A nanobody interface on yeast IMP3

The surface covered by the nanobody lay across several helices, short strands and connecting loops of IMP3, a U3 small nucleolar ribonucleoprotein protein from Saccharomyces cerevisiae. It included an aromatic patch and a neighbouring helix bearing both aliphatic and basic side chains. All structures and binding outcomes here were predicted by a computer model, and none was measured.

The target sequence was: MVRKLKHHEQKLLKKVDFLEWKQDQGHRDTQVMRTYHIQNREDYHKYNRICGDIRRLANKLSLLPPTDPFRRKHEQLLLDKLYAMGVLTTKSKISDLENKVTVSAICRRRLPVIMHRLKMAETIQDAVKFIEQGHVRVGPNLINDPAYLVTRNMEDYVTWVDNSKIKKTLLRYRNQIDDFDFS

The starting nanobody sequence was: ELQLVESGGGLVQAGGSLTVSCAASGFTIGAGPNGWSRQAPGKERELVAAIINRRSTYYADTVKGRFTISRDNAKNTLYLQMNSLKPEDTAMYYCAAEYVRLVDGKFDARLYWGQGTQVTVSG

This is the structural model for those sequences.
């Protein structure tokens, strides 16, 4: 019983199973990738794993007594880190993480999404093009990777690299101030 | 039909206060640097105040401490609050905004000016 199907029949079966499997398994990730203009499915899976790791850590801490100093310390450190990253937008408690720490919450920290929210671009797709074309800085660094994640503190430092006429006038007036202070 | 329209100018006594505003239409004023310049007759245009990014502002030395620039993104409007006005502040005040867009798939940044609003400080 060497083979029961011809080669093209086996190839067709793989193709059919592949299409249905992909469609069923990719529905949530396809929607998120379309919404945030993510080109790399690996980023979605990476963010999903990060969310899972955060939930597992929170669950391990919850096994300790509520008054345990180690639990209190590490729950607060986790909450502070998520807030500093911008994944949590408000002061939150550990029970909020299951609903607030999502792939979408991480996606909203991607540079093009931040640029769109800051009104630097009319669409997320335009922001991706500006980044890829090398027109965007975060602090002193030129960032050409649309997957770059912007922390809460760095949002104010997302700026254009270009030689703005307003910036040129400012540099003429202040001749001693480097460009980063105006970014 | 991109427009910047200034308003709020007028006659004010020395030591007084005045707020000028600049309403943008056809583009989002918060997308780039915005500022106020002024020009008295026979003099060169002078940058008075600017918002460079969400953290950085500029003020000319002649107005520092007296003028405050702000922006309301929800109203798409730039403001200049002018306090302790002096006769030398008399000028036409112009709003300026940089607008960033794609032109033929490429980055393009253009500077737009309003028509200006007259501020006259007497006494």
């Amino acid at each position: 019983m060497v083979r029961k199907l011809k080669h093209h029949e086996q190839k067709l079966l793989k193709k059919v199973d592949f299409l249905e499997w992909k469609q069923d398994q990719g529905h949530r990730d396809t929607q998120v990738m379309r919404t945030y203009h993510i080109q790399n499915r690996e980023d979605y899976h990476k963010y999903n794993r990060i969310c899972g790791d955060i939930r597992r850590l929170a669950n391990k801490l919850s096994l300790l007594p509520p008054t345990d100093p180690f639990r209190r310390k590490h729950e607060q450190l986790l909450l502070d880190k998520l807030y500093a990253m911008g994944v949590l937008t408000t002061k939150s408690k550990i029970s909020d993480l299951e609903n607030k720490v999502t792939v979408s919450a991480i996606c909203r920290r991607r540079l093009p999404v931040i640029m769109h929210r800051l009104k630097m671009a009319e669409t997320i797709q335009d922001a991706v093009k500006f980044i890829e074309q090398g027109h965007v800085r975060v602090g002193p660094n030129l960032i050409n990777d649309p997957a770059y994640l912007v922390t809460r503190n760095m949002e104010d430092y997302v700026t254009w690299v270009d030689n703005s006429k307003i910036k040129k006038t400012l540099l003429r007036y202040r001749n001693q101030i480097d460009d980063f202070d105006f970014s | 039909e991109l427009q910047l329209v200034e308003s709020g100018g007028g006659l004010v006594q020395a030591g007084g206060s005045l707020t000028v505003s600049c309403a943008a239409s056809g583009f989002t004023i918060g997308a780039g640097p915005n500022g106020w310049s002024r020009q008295a007759p026979g003099k060169e245009r002078e940058l008075v105040a600017a918002i460079i990014n969400r953290r950085s502002t500029y003020y000319a030395d002649t107005v520092k401490g007296r003028f405050t620039i702000s922006r309301d993104n929800a109203k798409n409007t730039l403001y200049l609050q002018m306090n302790s006005l002096k006769p030398e502040d008399t000028a036409m005040y112009y709003c300026a905004a940089e607008y960033v867009r794609l032109v033929d798939g490429k980055f393009d940044a253009r500077l737009y000016w309003g028509q200006g609003t007259q501020v006259t400080v007497s006494g």

Residues were numbered sequentially along each chain, without an antibody numbering scheme. At the start, the binder's CDR3 placed V100, L102 and F107 around target F130, while its E98 hydrogen-bonded to target S164 and the adjoining backbone. CDR1 lay against target K119, M120 and I166, and CDR2 reached from target D156 to L170 and R174. Each mutant of the nanobody was made from the best design so far and compared with it.

The first mutant, F107->M in CDR3, had weaker predicted binding. The phenylalanine had rested among target F130, H135, W160 and D162, with its backbone hydrogen-bonded to Q133. Methionine still reached the aromatic residues but lost D162 and Q133, suggesting that a flexible chain filled this site less well than a flat ring.

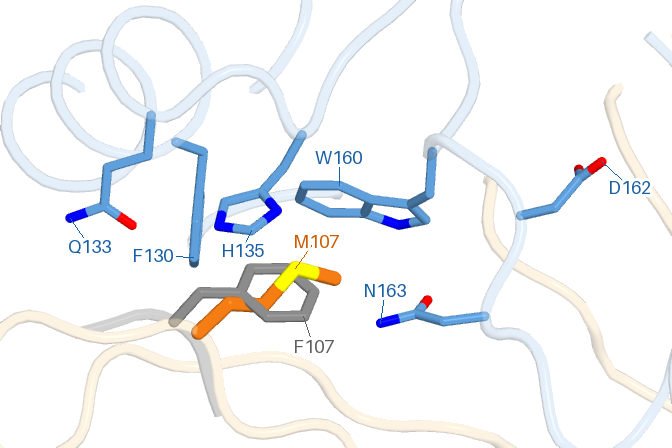
F107->M beside target F130, H135 and W160, with the old side chain in gray, the new one in orange and target residues in blue. Each close-up shows one of several predicted models, with close polar atoms joined by dashes; some don't hold up in repeat predictions, and the text doesn't count them.

With F107->V, predicted binding was far weaker. The nanobody could no longer be placed reliably on the target, so no new contacts could be read. A short, branched valine was probably unable to span the aromatic patch.

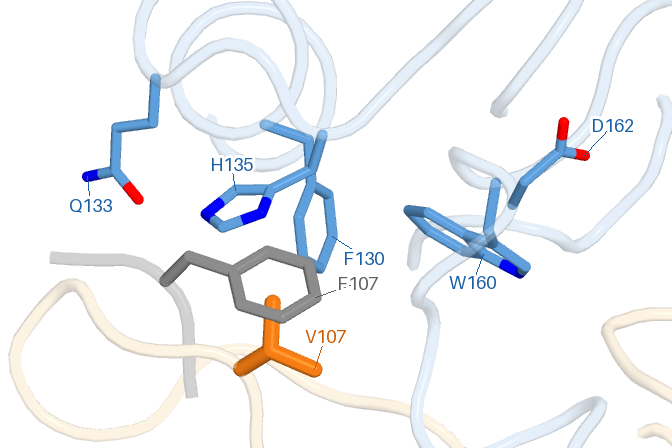
F107->V with target F130, Q133, H135, W160 and D162.

The combination of S56->R in CDR2 with F107->M and A109->P in CDR3 was expected to be a much weaker binder. Binder S56 had made no stable contact, A109 had only grazed target D162, and the mutant had no dependable binding geometry. Because the loss exceeded that from F107->M alone, the other mutations probably contributed, perhaps through proline constraining the loop.

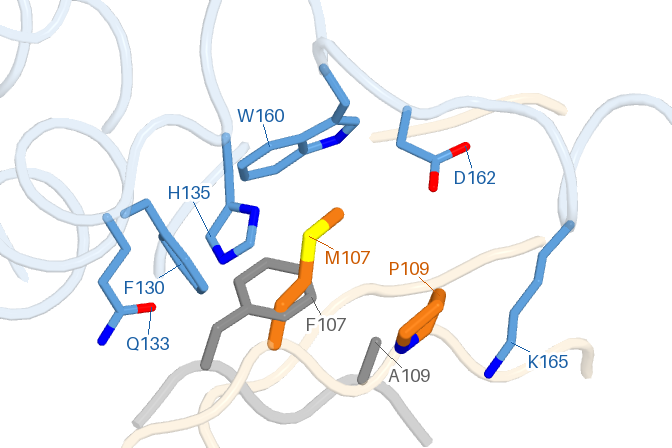
F107->M and A109->P near target F130, W160, D162 and K165.

Pairing A31->F in CDR1 with E98->W in CDR3 weakened predicted binding. The phenylalanine spread along target K119 to E122, where alanine had rested against M120. Tryptophan exchanged the glutamate's hydrogen bonds for packing against target I166, T169 and L170. The nanobody shifted, possibly to accommodate the added bulk.

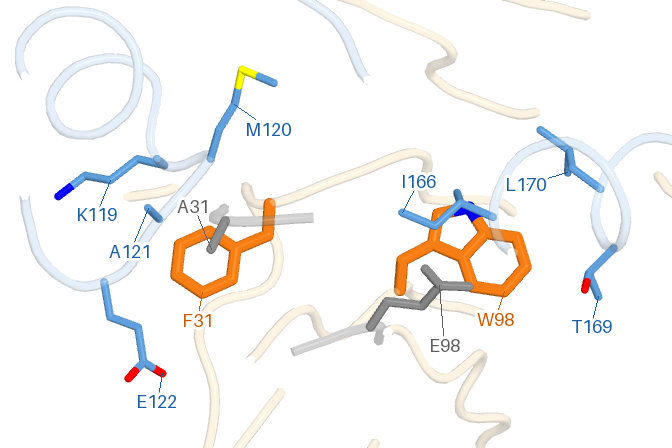
A31->F and E98->W with target K119 to E122, I166, T169 and L170.

With P33->F in CDR1 and D104->G and K106->E in CDR3, predicted binding was weaker. Binder position 33 left target I166 for L170 and I177 as the nanobody moved. Position 104 stayed clear of the target and position 106 remained at the fringe of target Q133, making the large ring a plausible, though unproven, cause.

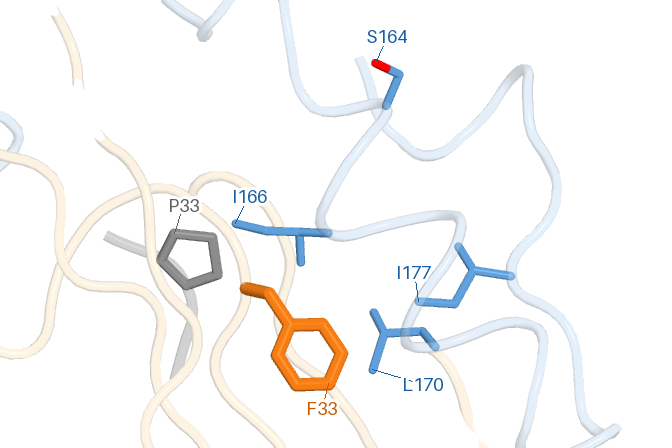
P33->F among target S164, I166, L170 and I177.

On its own, E98->W gave a weaker predicted binder. The indole lay against target I166 and T169, and the nanobody again changed position. Glutamate had hydrogen-bonded to target S164 and the backbone of K165 and I166 at the start of a helix. Exposed backbone amides at such sites suit a carboxylate, and hydrophobic contact apparently did not compensate.

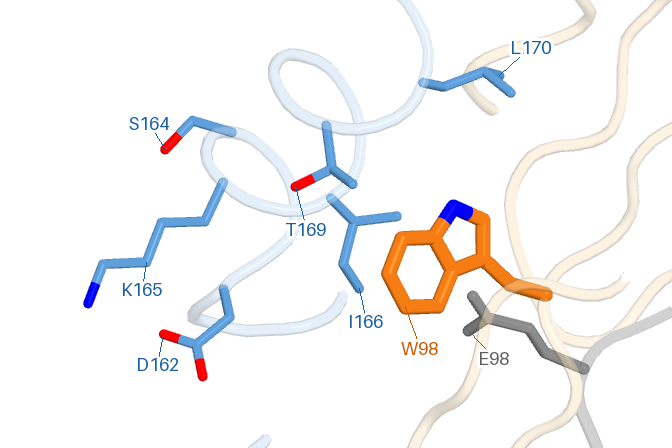
E98->W beside target S164, K165, I166 and T169.

The CDR2 mutant N53->T was expected to bind more weakly. Asparagine had lain against target T159, whereas threonine hydrogen-bonded to target D178. Binder L47 and F107 also lost touch with target T169 and D162, respectively, so the new bond may have come at the expense of the wider fit.

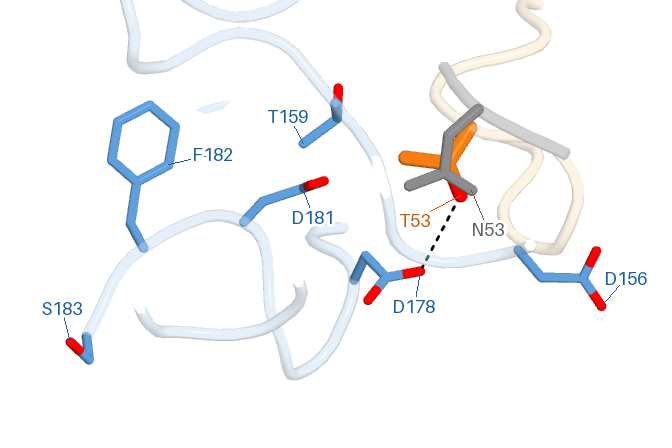
N53->T with target D156, T159 and D178.

The CDR1 mutation A31->S strengthened predicted binding, and this mutant became the best design so far. Serine retained the contact with target M120 and the backbone hydrogen bond to W160, and added a bond between its own backbone and that of target K119. Since the new bond did not involve the hydroxyl, the benefit may have come from a small adjustment of the loop.

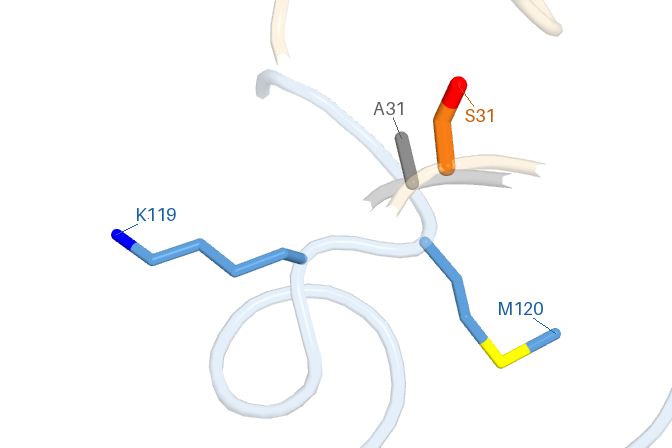
A31->S beside target K119 and M120.

Together, S56->R and Y58->E in CDR2 and V100->I in CDR3 made predicted binding slightly stronger, and all three were carried forward. Glutamate kept the tyrosine's contact with target L170 and added a salt bridge to R174. Isoleucine lay against target F130 and W160 as valine had, while arginine brought a positive charge near target K167, a potentially repulsive pairing. The salt bridge was a plausible source of the gain, although the three effects were not separated here.

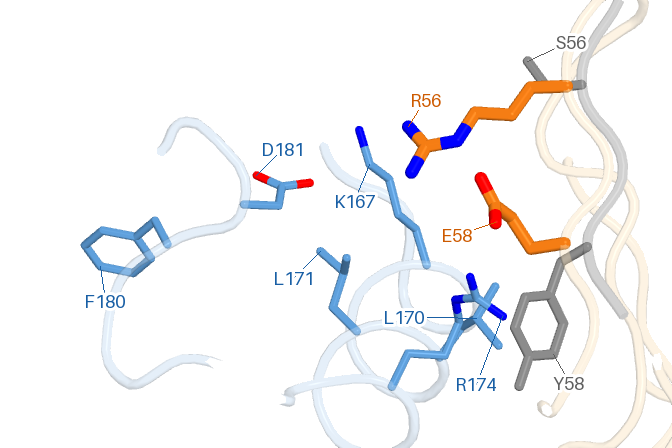
Y58->E and S56->R with target K167, L170, R174 and F180.

D104->G in CDR3 left predicted binding essentially unchanged and was not retained. Neither aspartate nor glycine made a lasting contact with the target. Some contacts changed elsewhere, but this side chain appeared to contribute little.

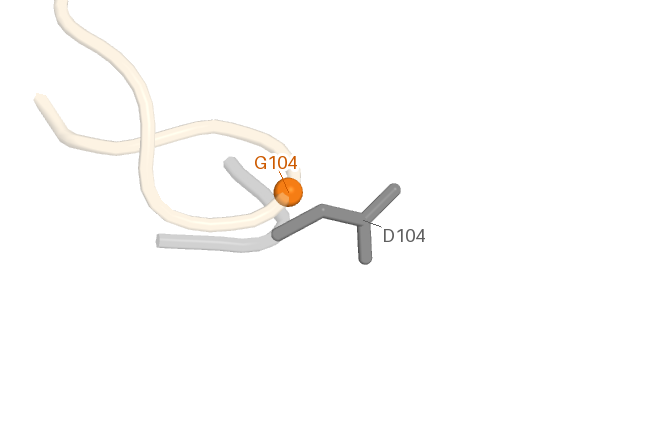
D104->G, with no target residue near enough to be shown.

The CDR3 mutant carrying A96->T, A97->L and Y99->K was expected to be a far weaker binder. Threonine settled against target I166, which alanine had only brushed, and position 97 remained out of contact. Tyrosine had both lain against target E122 and hydrogen-bonded to it, but lysine did not engage it despite the complementary charge. The nanobody shifted, and either this loss or the extra bulk at the base of the loop could have been responsible.

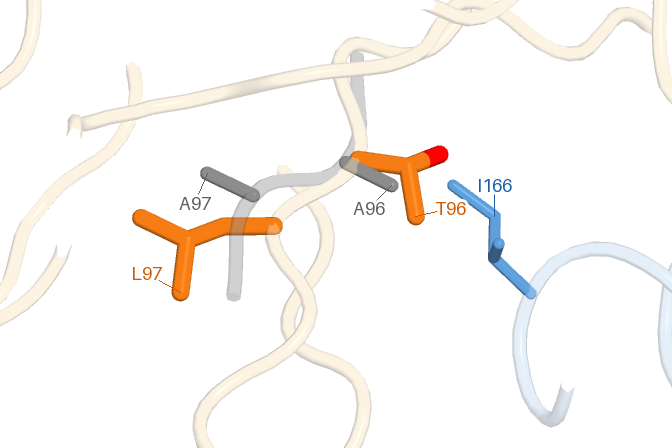
A96->T and A97->L near target I166, with the earlier binder superimposed on the new pose.

After Y59->Q in CDR2, predicted binding was about the same, and tyrosine was kept. The hydrogen bond from this position's backbone to target R174 disappeared, but binder E44 formed a salt bridge with the same arginine, which may have offset the loss.

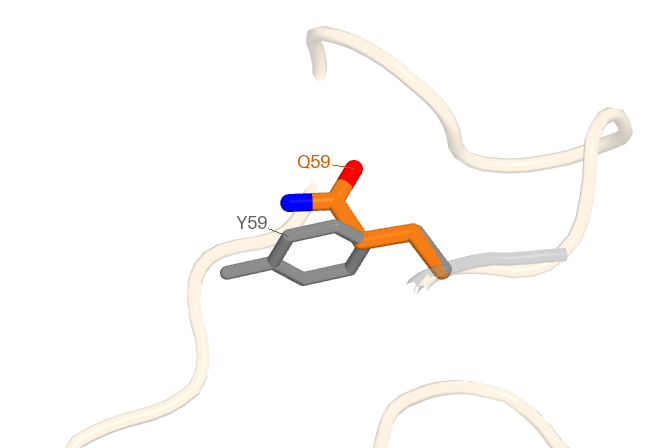
Y59->Q, with the earlier binder superimposed on the new pose and no target residue near enough to be shown.

P33->V in CDR1 weakened predicted binding. Proline had by this stage rested against target S164, and valine reached both S164 and I166, so the local contacts did not explain the result. Farther away, binder R55 lost its packing and hydrogen bond with target Y157, although new salt bridges also formed in CDR2.

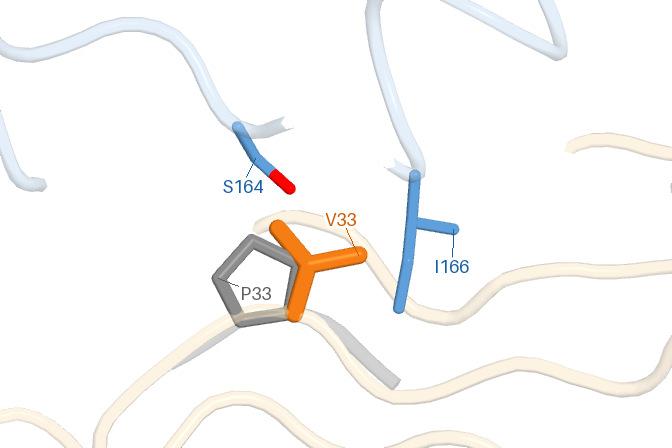
P33->V beside target S164 and I166.

Combining N34->I in CDR1 with the reversion E58->Y in CDR2 produced a weaker predicted binder. Position 34 only skimmed target I166 with either side chain. Tyrosine lay against target F180 in place of L170 and replaced the salt bridge to R174 with a hydrogen bond. This was consistent with a preference for an acid opposite the arginine, though N34->I may have carried its own cost.

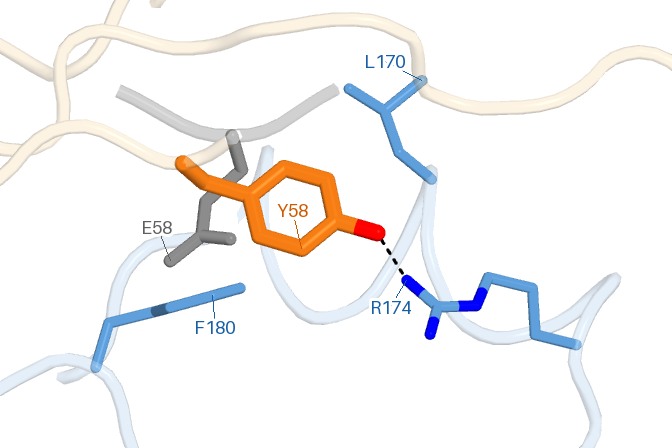
E58->Y with target L170, R174 and F180.

With Y99->N and I100->L in CDR3, predicted binding was much weaker. The shorter asparagine lost the tyrosine's hold on target E122, and leucine kept target W160 but not F130. Leucine and isoleucine differ only in branching, so shape may have mattered at the aromatic patch, but neither mutation was examined alone.

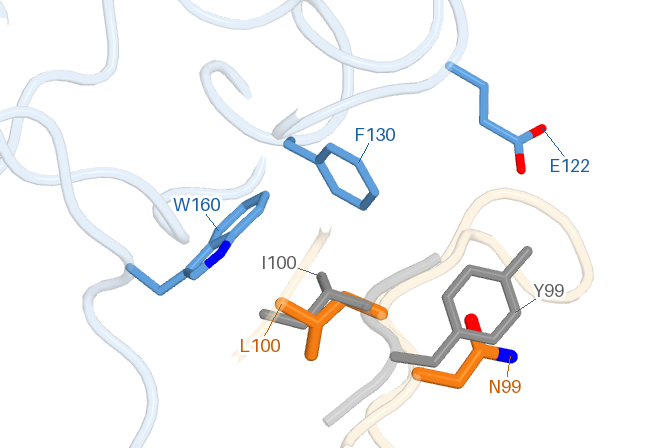
I100->L and Y99->N with target E122, F130 and W160.

The mutant with P33->D in CDR1 and Y99->H in CDR3 was expected to be a slightly stronger binder and became the best design so far. Where proline had simply touched target S164, aspartate hydrogen-bonded to it and also reached I166. Valine had made the same packing contacts without benefit, which pointed tentatively to the polar bond. Histidine was only marginally in contact with target E122, so a firm interaction there appeared dispensable, at least in this combination.

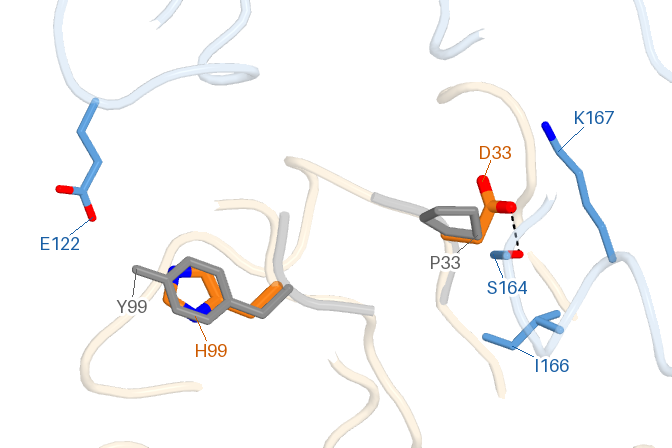
P33->D and Y99->H with target E122, S164, I166 and K167.

E98->Q and F107->L, both in CDR3, greatly weakened predicted binding. Glutamine left target S164 and bonded to the backbone of N163. Leucine, like methionine earlier, retained target F130, H135 and W160 but lost D162 and Q133. Binder D33 also lost its packing against target S164 and I166. Removing the charge and the ring together probably loosened two neighbouring parts of the interface.

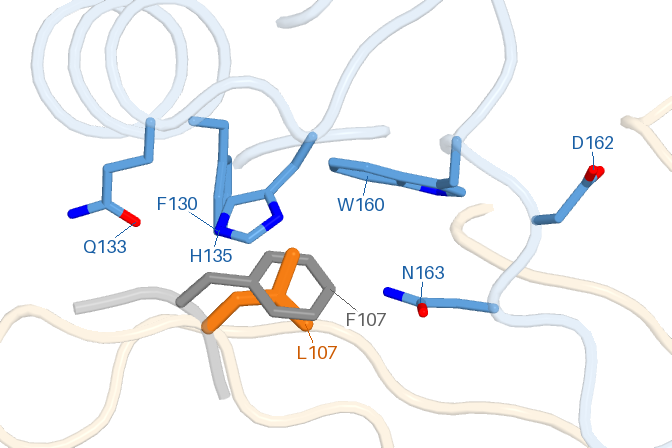
F107->L among target F130, Q133, H135, W160 and D162.

The CDR1 pair S31->V and G35->I gave weaker predicted binding. Valine preserved the serine's contacts and added packing against target W160, while isoleucine reached target L170 from a position that had scarcely met I166. The nanobody moved, however, and binder D33 lost its contacts with target S164 and I166, suggesting that the larger side chains displaced the loop.

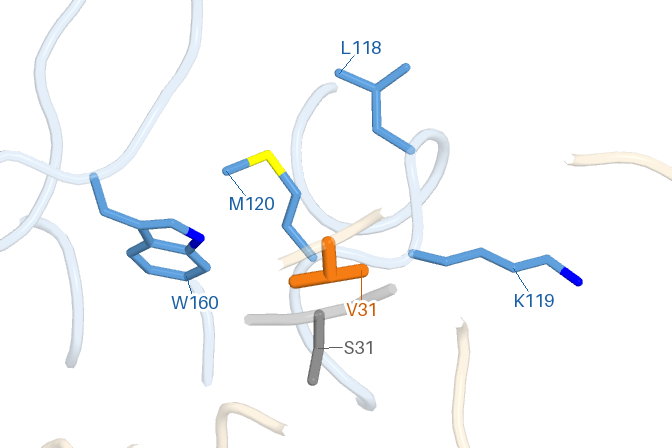
S31->V with target L118, K119, M120 and W160.

A mutant combining S31->V in CDR1 with N53->R and R54->Y in CDR2 was expected to bind far more weakly. As the nanobody shifted, valine left target M120 and W160 for A121 and E122. Arginine at position 53 bonded to target T159 and W160, but lost the asparagine's bond to K167 and approached the like-charged R137. Binder R54 had hydrogen-bonded to the backbone of target E155, D156 and V158, of which tyrosine kept only the bond to E155. Charge repulsion and the loss of a guanidinium group suited to backbone carbonyls may both have contributed.

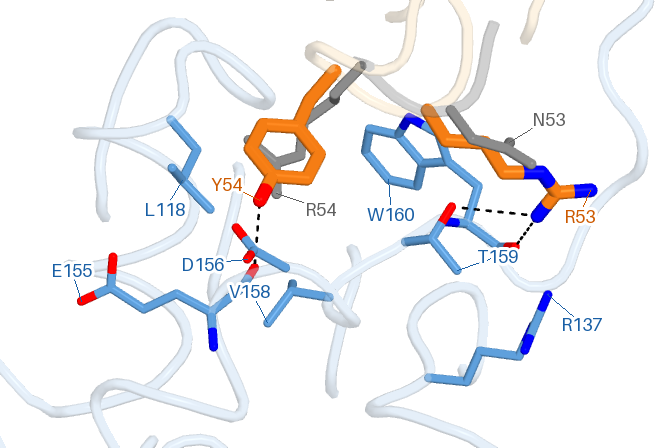
R54->Y and N53->R with target R137, E155, D156, V158 and T159.

The best design overall carried A31->S, P33->D, S56->R, Y58->E, Y99->H and V100->I. Its predicted binding was far stronger than that of the starting nanobody, and its interface was modelled with confidence.

Its sequence was: ELQLVESGGGLVQAGGSLTVSCAASGFTIGSGDNGWSRQAPGKERELVAAIINRRRTEYADTVKGRFTISRDNAKNTLYLQMNSLKPEDTAMYYCAAEHIRLVDGKFDARLYWGQGTQVTVSG

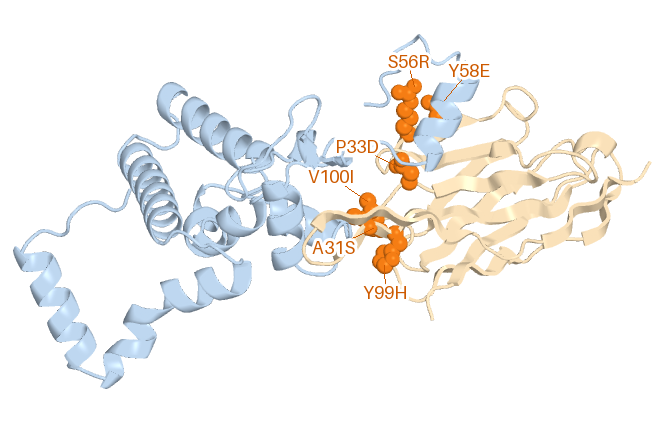
The final complex, with the target in pale blue, the binder in pale orange and the side chains that differ from the start as orange spheres.

Taken together, the predictions favored a binder that covered the aromatic patch of target F130, H135 and W160 with a phenylalanine at position 107, supported by isoleucine or valine at 100 and leucine at 102. Around target S164 and the start of the following helix, they favored acidic side chains at binder positions 98 and, less certainly, 33. Farther along that helix, binder L47 and I52 supplied hydrophobic contact with target L170, and a glutamate at 58 appeared to suit target R174. A small serine was preferred at binder position 31 beside target M120, while binder N53 and R54 engaged the target segment from E155 to T159. The predictions argued against replacing the ring at 107 with an aliphatic chain, placing tryptophan at 98 or threonine at 53, and, mostly on the evidence of combined mutations, adding hydrophobic bulk at 31, 33 or 35.